# Side-chain changes in a minibinder against a MarR family regulator

The target was a MarR family transcriptional regulator from Chryseolinea.

Target sequence: MKIHKEFLETMLHRRSIPATPLRLRVLQCIFEYTEYFTAEQVARNLGRTEKVDSAHVSNILTQFNRSGLITRVEDEEVNMRRPGRKIKKYIWLHQYLRRISQRTSYVPIN

Starting binder sequence: NSEELSKRAQELVEEIIEAAKEELKDKFSEAQLKFMDGIFMTEALHIKQKVIEKFETTGITQEEAMELLKPELKEVLKQLVKNFEDQ

Backbone model:
Amino acid sequence: MKIHKEFLETMLHRRSIPATPLRLRVLQCIFEYTEYFTAEQVARNLGRTEKVDSAHVSNILTQFNRSGLITRVEDEEVNMRRPGRKIKKYIWLHQYLRRISQRTSYVPIN
Amino acid sequence: NSEELSKRAQELVEEIIEAAKEELKDKFSEAQLKFMDGIFMTEALHIKQKVIEKFETTGITQEEAMELLKPELKEVLKQLVKNFEDQ
């Protein structure tokens, strides 16, 4: 599902995030996820068309998380290559809100 | 107070998107309506928080805060509908 660049720019500007080309590519890419995603998945997806540094994508996702676009979810499962190290997972805020609203009839404070 | 404003704002947000989904149910797929709902809620939450901050820091009335919020929410919805109409 493609989102117009102007809408993406507005989403970022509303949160005081500069709308750089890479940030716009990352934001457009994560609209394709309906579940959890990681910086590695996003970087791999973007790398199909243009080489992308996974560390840069991770920094961008951290920025998106701090702004409230996406929510970080701590994964209890251990990375097989690095036991005891958790993998940073993200989910769209709207998907997260849907998940928590299904748990109770009580609506929590914002 | 700001708690009452937050409740009023949240009710308006939900009213706008639920009314839009009902109006558009024959025009868009369930998947499109689900994405539109979620993106709207993400943007609406941010806008609501900004308006509440302005209420708390500048002393505008609740009515003034709601009048700031309403057109912003309607503009987000309008842009989302246009985005999916172009798909």
């Amino acid at each position: 599902m493609k989102i117009h660049k102007e809408f993406l720019e507005t989403m970022l500007h509303r949160r005081s995030i500069p709308a750089t080309p890479l940030r716009l590519r990352v934001l457009q890419c994560i609209f394709e996820y309906t579940e959890y995603f990681t910086a590695e998945q996003v970087a791999r997806n973007l790398g199909r068309t243009e080489k992308v540094d996974s560390a840069h994508v991770s920094n961008i996702l951290t920025q998106f998380n701090r702004s409230g676009l996406i929510t970080r979810v701590e994964d209890e499962e251990v990375n097989m290559r690095r036991p005891g190290r958790k993998i940073k997972k993200y989910i769209w805020l709207h998907q997260y809100l849907r998940r928590i609203s299904q748990r109770t009839s009580y609506v929590p404070i914002n | 107070n700001s708690e009452e404003l937050s409740k009023r704002a949240q009710e308006l947000v939900e009213e706008i998107i639920e009314a839009a989904k009902e109006e558009l149910k024959d025009k868009f797929s369930e998947a499109q309506l689900k994405f539109m709902d979620g993106i709207f809620m993400t943007e609406a939450l941010h806008i609501k928080q900004k308006v509440i901050e302005k209420f708390e820091t500048t002393g505008i009335t609740q009515e003034e805060a709601m009048e700031l919020l309403k057109p912003e929410l309607k503009e987000v919805l309008k842009q989302l509908v246009k985005n999916f109409e172009d798909q």

Every structure and effect described here was computed, not measured.

1. Under I39L/H46E/K50Q/N83S, predicted binding was better than for the starting design. On binder helix 2, Leu39 kept isoleucine's contact with target Phe31 and traded Phe7 for Ile3 and Met11. Gln50 took over from His46 in hydrogen bonding to the backbone of target Arg14, while Glu46 lay against Arg14 and Arg15. On helix 3, Ser83 preserved a hydrogen bond to the target's His4 backbone. Replacing a lysine and adding an acid plausibly suited the arginines, though no change was isolated. This candidate became the parent, the best design so far and the basis for further changes.

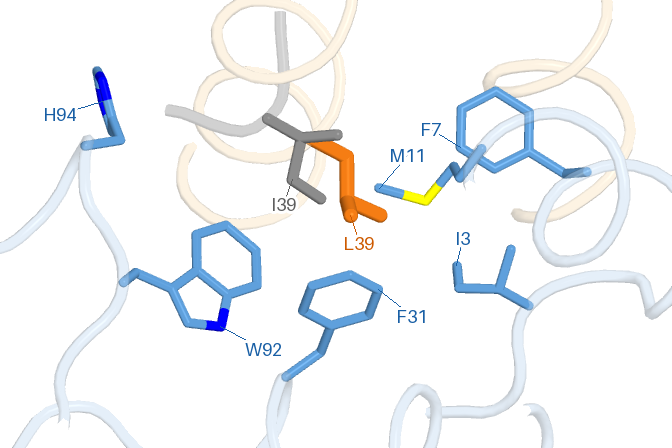
I39L with target Ile3, Phe7, Met11 and Phe31; in the close-ups, old side chains are gray, new ones orange and target residues blue. These views use one predicted model apiece and draw its polar contacts as dashes; the text counts only contacts that most of the models share.

2. The Q79M variant's computed affinity seemed about the same as the parent's. On helix 3, methionine retained glutamine's contact with target Phe7 and also reached Glu6, but the added packing brought no evident benefit. The parent was kept.

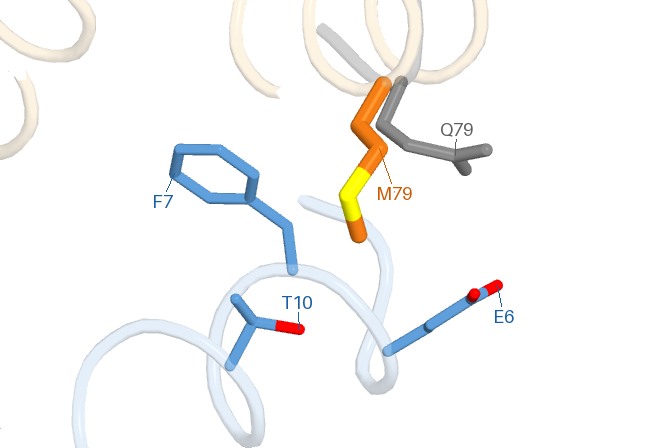
Q79M with target Glu6, Phe7 and Thr10.

3. With L45V, the binder was predicted to hold the target about as strongly. Neither leucine nor the shorter valine made steady target contact from this helix 2 position, so there was apparently little to lose. The change was not adopted.

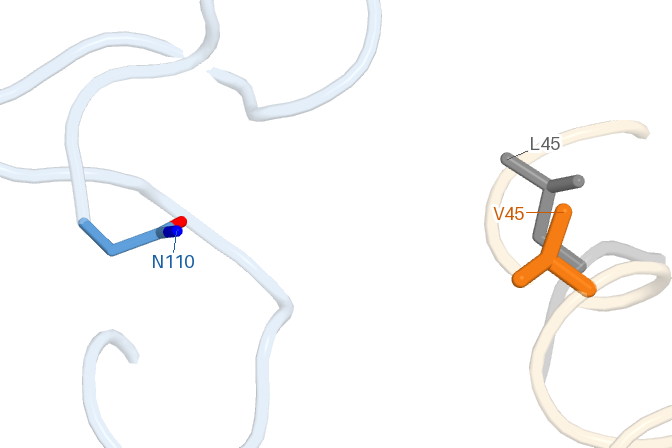
L45V with target Asn110.

4. Under V13I/Q32K/Q50K/L69A, modelled binding was essentially unaffected. Binder positions 13, on helix 1, and 69, on helix 3, lacked steady target contact before and after. Lys32 touched target Met1 as glutamine had, and Lys50 kept the hydrogen bond to the target's Arg14 backbone. The main contacts thus survived, and the parent stood.

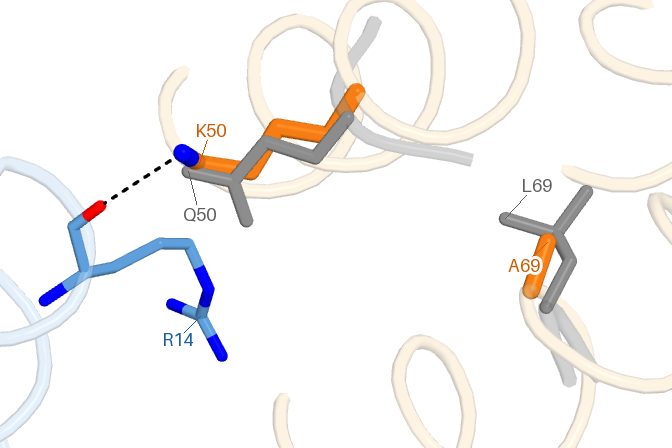
Q50K and L69A with target Arg14.

5. The predicted affinity of E43T/L45I/L80H/F84L was far lower, and no reliable complex emerged. In the parent, Glu43 on helix 2 formed salt bridges with target Arg14 and Arg15 and lay against Phe7 and Met11. Threonine has neither its charge nor its reach. Binder Leu80 and Phe84 had also covered target Phe7, Met1 and Ile3, so several losses may have combined. The candidate was discarded.

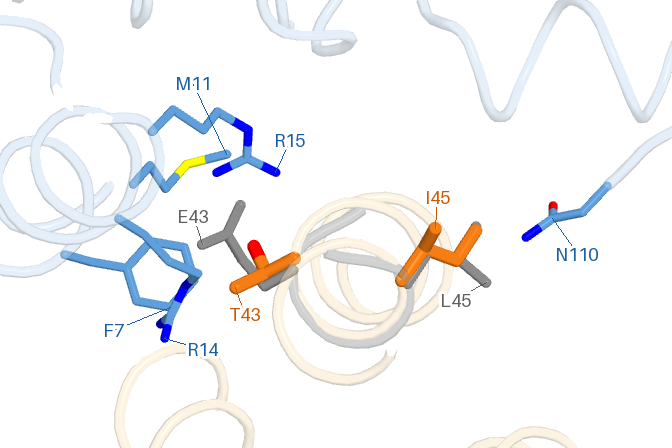
E43T and L45I, laid onto the parent's pose, with target Phe7, Met11, Arg14 and Arg15.

6. Changed by L39G/Q50R/Q87H, the binder was expected to bind less strongly. Leu39 had packed against target Ile3, Met11 and Phe31, whereas glycine only grazed Phe7 and Phe31. Arg50 and the terminal His87 lost the glutamines' hydrogen bonds to the backbones of target Arg14 and Lys2, respectively. Either the thinner packing or the missing bonds could have been responsible. The parent remained.

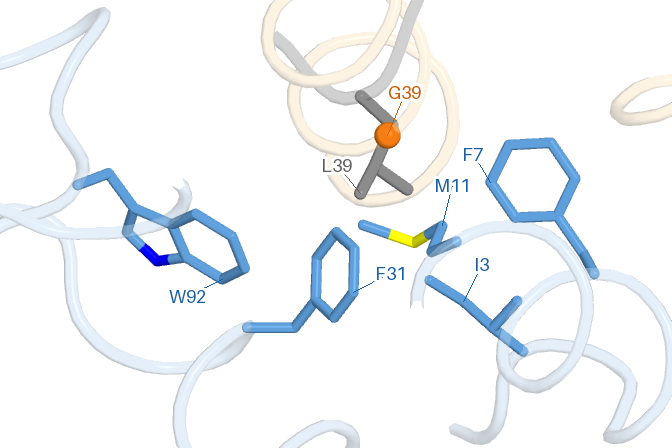
L39G with target Ile3, Phe7, Met11 and Phe31.

7. Under L39Y, computed binding was worse. Tyrosine touched target Phe7 and Met11 but gave up leucine's contacts with Ile3 and Phe31. The binder shifted, and its Gln32 and Phe35 left target Met1. A rigid ring with a polar tip probably fitted this nonpolar patch less well than leucine, which was retained.

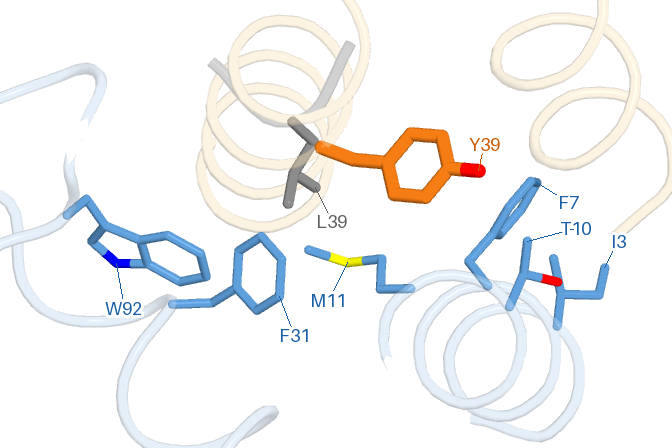
L39Y with target Ile3, Phe7, Met11 and Phe31.

8. The T42H variant appeared to have higher affinity in the prediction. On helix 2, Thr42 had made a backbone hydrogen bond to target Arg15. In a shifted pose, histidine instead bonded to the backbone of target Leu69 and packed against Leu69, Trp92 and Leu97. Imidazole offers both a flat packing face and hydrogen-bonding nitrogens, which likely suited a nonpolar site with accessible backbone. The gain came despite a lost salt bridge between binder Glu72 and target Arg14. This candidate became the parent.

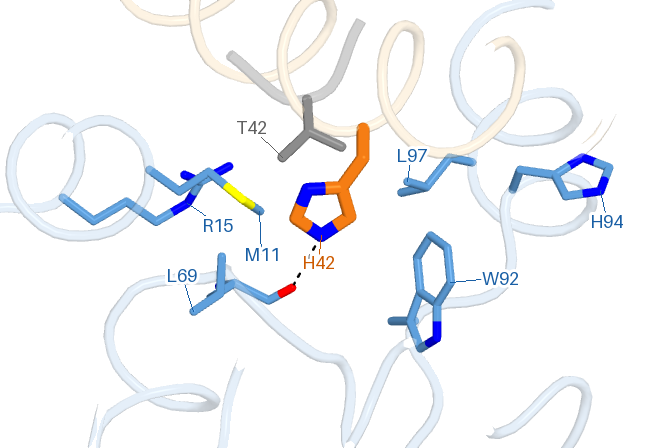
T42H with target Arg15, Leu69, Trp92 and Leu97.

9. With V76D, the binder was predicted to bind far less strongly. Val76, on helix 3, had rested against target Phe7. Aspartate formed a salt bridge with target Arg14 instead, and as the binder moved, its Phe35 and Leu39 lost their hold on the target's N-terminal residues. The new ion pair apparently could not repay the lost nonpolar packing, and valine stayed.

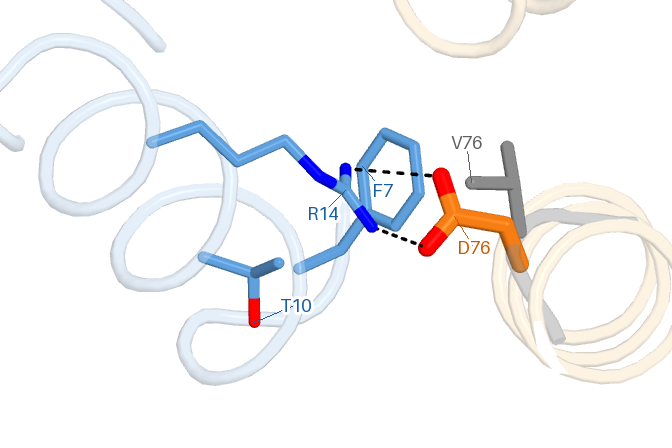
V76D with target Phe7, Thr10 and Arg14.

10. Under S6A/E15K/F35K/S83N, modelled binding was much worse. Binder positions 6 and 15 had no steady target contact, and Asn83 reproduced serine's contacts. Phe35, on helix 2, had gathered target Met1, Ile3, Phe31 and Trp92 around its ring. In the shifted complex, lysine kept only Phe31 of these and paired with target Glu32. Loss of the ring was the likeliest cause, though it was not tested alone. The candidate was dropped.

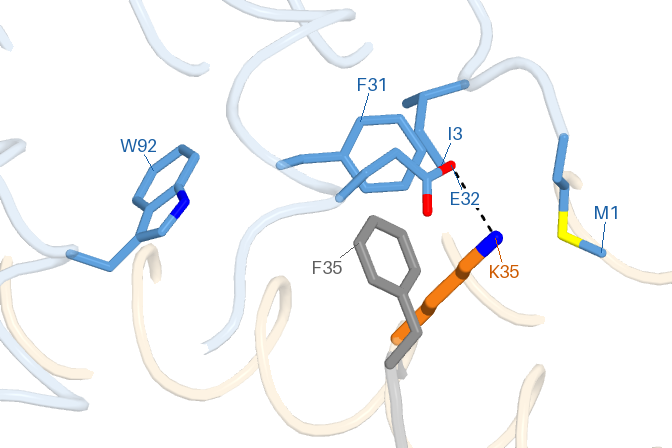
F35K with target Met1, Ile3, Phe31, Glu32 and Trp92.

11. The expected affinity of G38A/D86L/Q87D was close to the parent's. Gly38, on helix 2, had only brushed the target, whereas alanine's methyl group packed against target Trp92 and Tyr96 in a shifted pose. At the binder's C-terminus, Leu86 and Asp87 gave up hydrogen bonds to target His4 and the Lys2 backbone. Gains and losses may have cancelled, and the parent was unchanged.

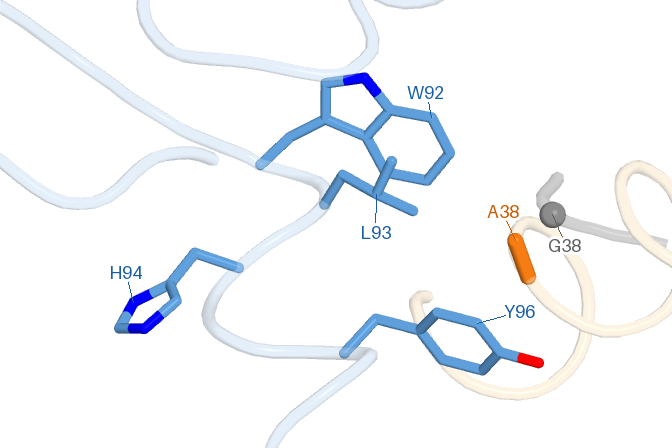
G38A with target Trp92, Leu93, His94 and Tyr96.

12. Carrying E14D/L39W/Q79I/Q87Y, the binder was computed to bind less strongly. Trp39 reached target Trp92 and His94 but lost Ile3, and the pose shifted, separating binder Phe35 from target Trp92 and binder His42 from target Leu69. The bulky indole may have displaced its neighbours. However, binder Asp14 also lost a salt bridge to target Arg98, and Tyr87 the bond to the target's Lys2 backbone, while Ile79 added contact with target Glu6. None of the changes was kept.

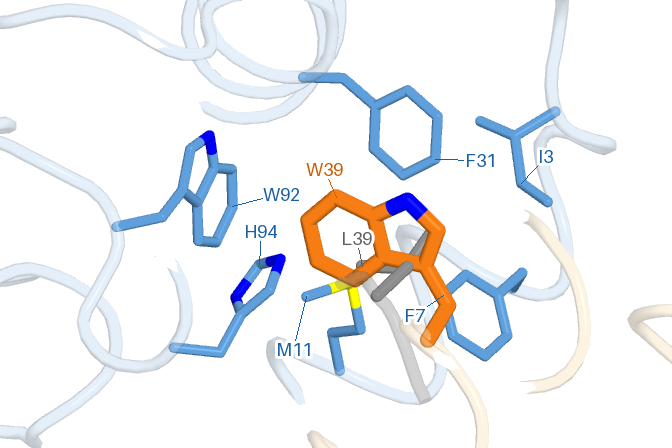
L39W with target Ile3, Phe7, Met11, Phe31, Trp92 and His94.

13. Under V13I/G38A/Q79M, predicted binding was better. Ala38 again settled against target Trp92 and Tyr96, Met79 added target Glu6 to its Phe7 contact, and Ile13 made no steady contact. The pose shifted, bringing binder Leu39, Met41 and Leu45 against target Trp92, Arg99 and Gln95, respectively. Each change had appeared earlier without a gain, so the benefit may have depended on their combination, or on keeping the C-terminal hydrogen bonds lost in candidate 11. This became the parent.

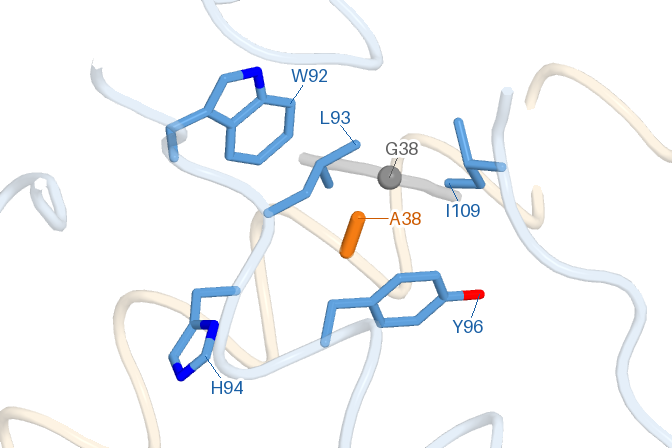
G38A with target Trp92, Leu93, His94 and Tyr96.

14. The F35L/E43D/E46W/L80V variant seemed to have far lower affinity in the model, which could not place it with confidence. Aspartate kept Glu43's charge but shortened its reach toward target Arg14 and Arg15, and Trp46 put bulk where an acid had met the same pair. Leu35 and Val80 offered less surface to the target's Phe31 and Phe7, respectively. These possible causes could not be separated, and the parent stood.

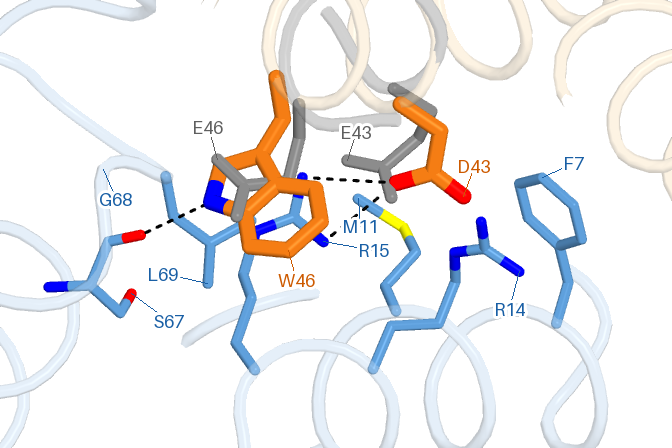
E43D and E46W with target Phe7, Met11, Arg14 and Arg15.

15. With E43Y/E46K/M79L/D86R, the binder was expected to bind much less strongly, and no dependable pose was found. Both glutamates facing target Arg14 and Arg15 were gone, one replaced by a positive charge that would likely repel them. The parent's Met79 contact with target Phe7 and Asp86 bond to target His4 were also put at risk. The candidate was set aside.

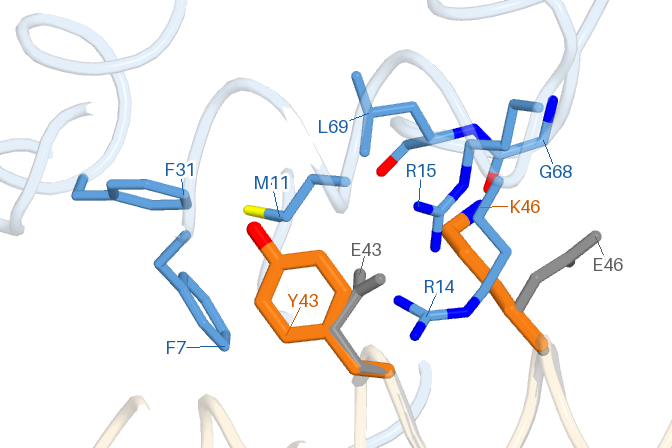
E43Y and E46K, laid onto the parent's pose, with target Met11, Arg14 and Arg15.

16. Under E18A/E43R/E72Q, computed binding was far worse, and the binder took a different pose. Arg43 lay against target Arg14, turning attraction into a like-charge encounter. Gln72 lost the parent's salt bridge to that same arginine, and Ala18, on helix 1, lost those to target Arg99 and Arg103. Removing three acids from a basic surface probably explained the result. All three were retained.

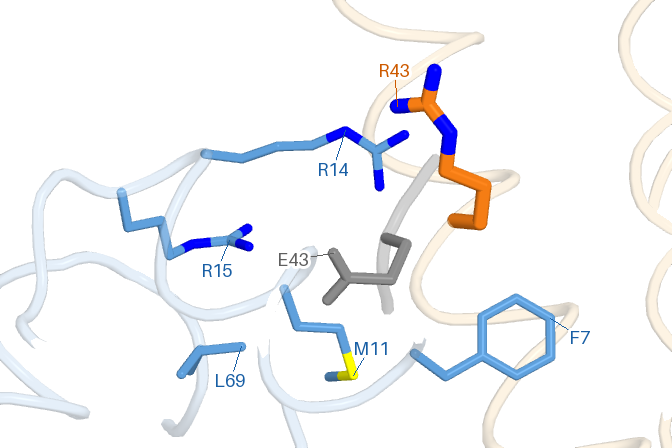
E43R with target Phe7, Met11, Arg14 and Arg15.

17. The predicted affinity of E18R/K21Y/F84P was much lower, with no credible complex. Arginine replaced a glutamate that had paired with target Arg99 and Arg103, and proline, which lacks a backbone NH, may have distorted helix 3 where Phe84 had touched target Met1. Any relief from removing binder Lys21 from beside target Arg99 was apparently outweighed. The parent was kept.

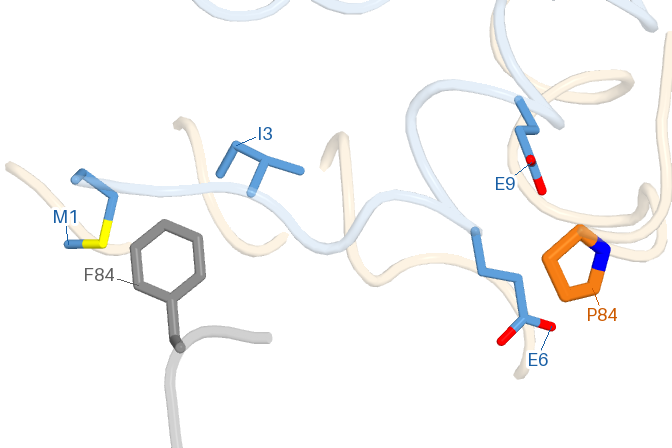
F84P, laid onto the parent's pose, with target Met1 and Ile3.

18. Altered by D37Y/A38R/E43T/L80F, the binder was modelled as binding far less strongly, and its position was uncertain. Tyr37 removed the charge that had paired with target Arg99, and Thr43 the one that had paired with target Arg14 and Arg15. Arg38 may have crowded target Trp92 and Tyr96, where a methyl had fitted, and Phe80 enlarged a side chain already against target Phe7. The candidate was not carried forward.

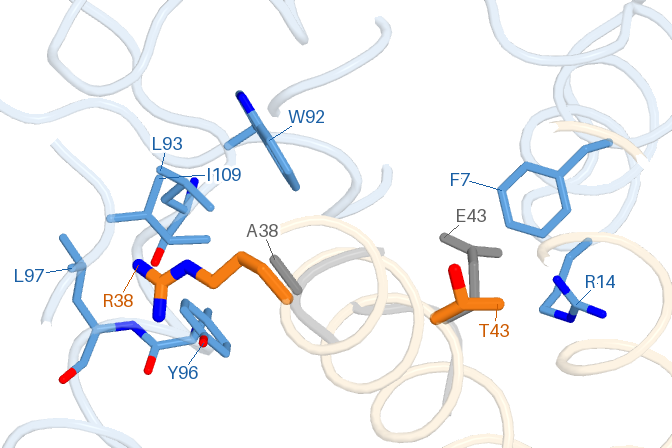
A38R and E43T, laid onto the parent's pose, with target Arg14, Trp92 and Tyr96.

19. Under E18D, predicted binding was about the same. The shorter aspartate lost glutamate's salt bridges to target Arg99 and Arg103 and only skimmed Arg99. Those particular bridges therefore seemed dispensable, at least while the negative charge remained. The parent was retained.

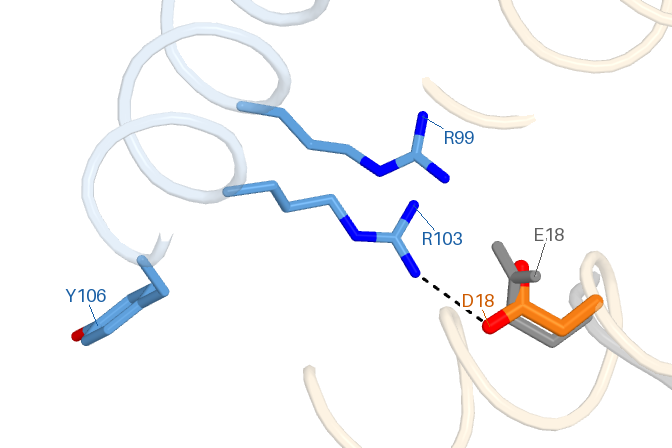
E18D with target Arg99, Arg103 and Tyr106.

The best design was candidate 13, which carried V13I/G38A/I39L/T42H/H46E/K50Q/Q79M/N83S relative to the start. It was predicted to bind far better than the starting design, with a confidently modelled interface.

Final binder sequence: NSEELSKRAQELIEEIIEAAKEELKDKFSEAQLKFMDALFMHEALEIKQQVIEKFETTGITQEEAMELLKPELKEVLKMLVKSFEDQ

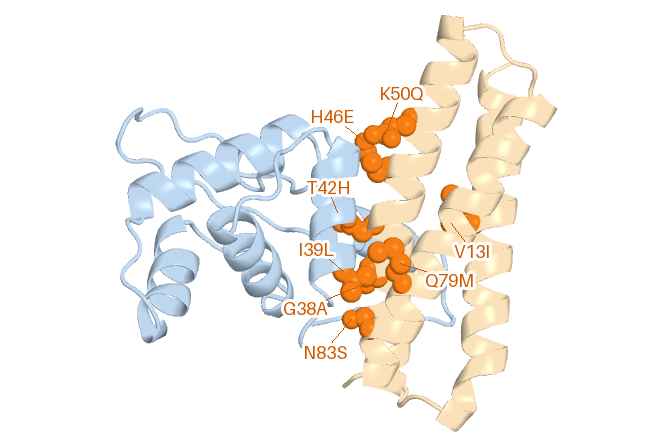
The final complex, with the target pale blue, the binder pale orange and side chains that differ from the start as orange spheres.

For this target, the predictions favored nonpolar packing from binder helices 2 and 3. The preferred side chains were an aromatic ring at 35 and a medium aliphatic group at 39, both against target Phe31 and Trp92, and a nonpolar residue at 76, alongside Leu80, against target Phe7. Histidine at 42, which packed on target Leu69 and Trp92 and bonded to the Leu69 backbone, was the only change to give a gain by itself. Ala38 and Met79 were favored only in combination with Ile13.

The predictions also favored acids facing the target's arginines, above all Glu43, with Glu46 beside it, at target Arg14 and Arg15. Every candidate that replaced Glu43 fared far worse, although each carried other changes. Hydrogen bonds from binder positions 50, 83, 86 and 87 completed the interface, with some tolerance for substitution. The features to avoid were added positive charge at 43 or 46, glycine or large rings at 39, probably proline in helix 3, and charged replacements at 35 or 76, even when these gained a salt bridge.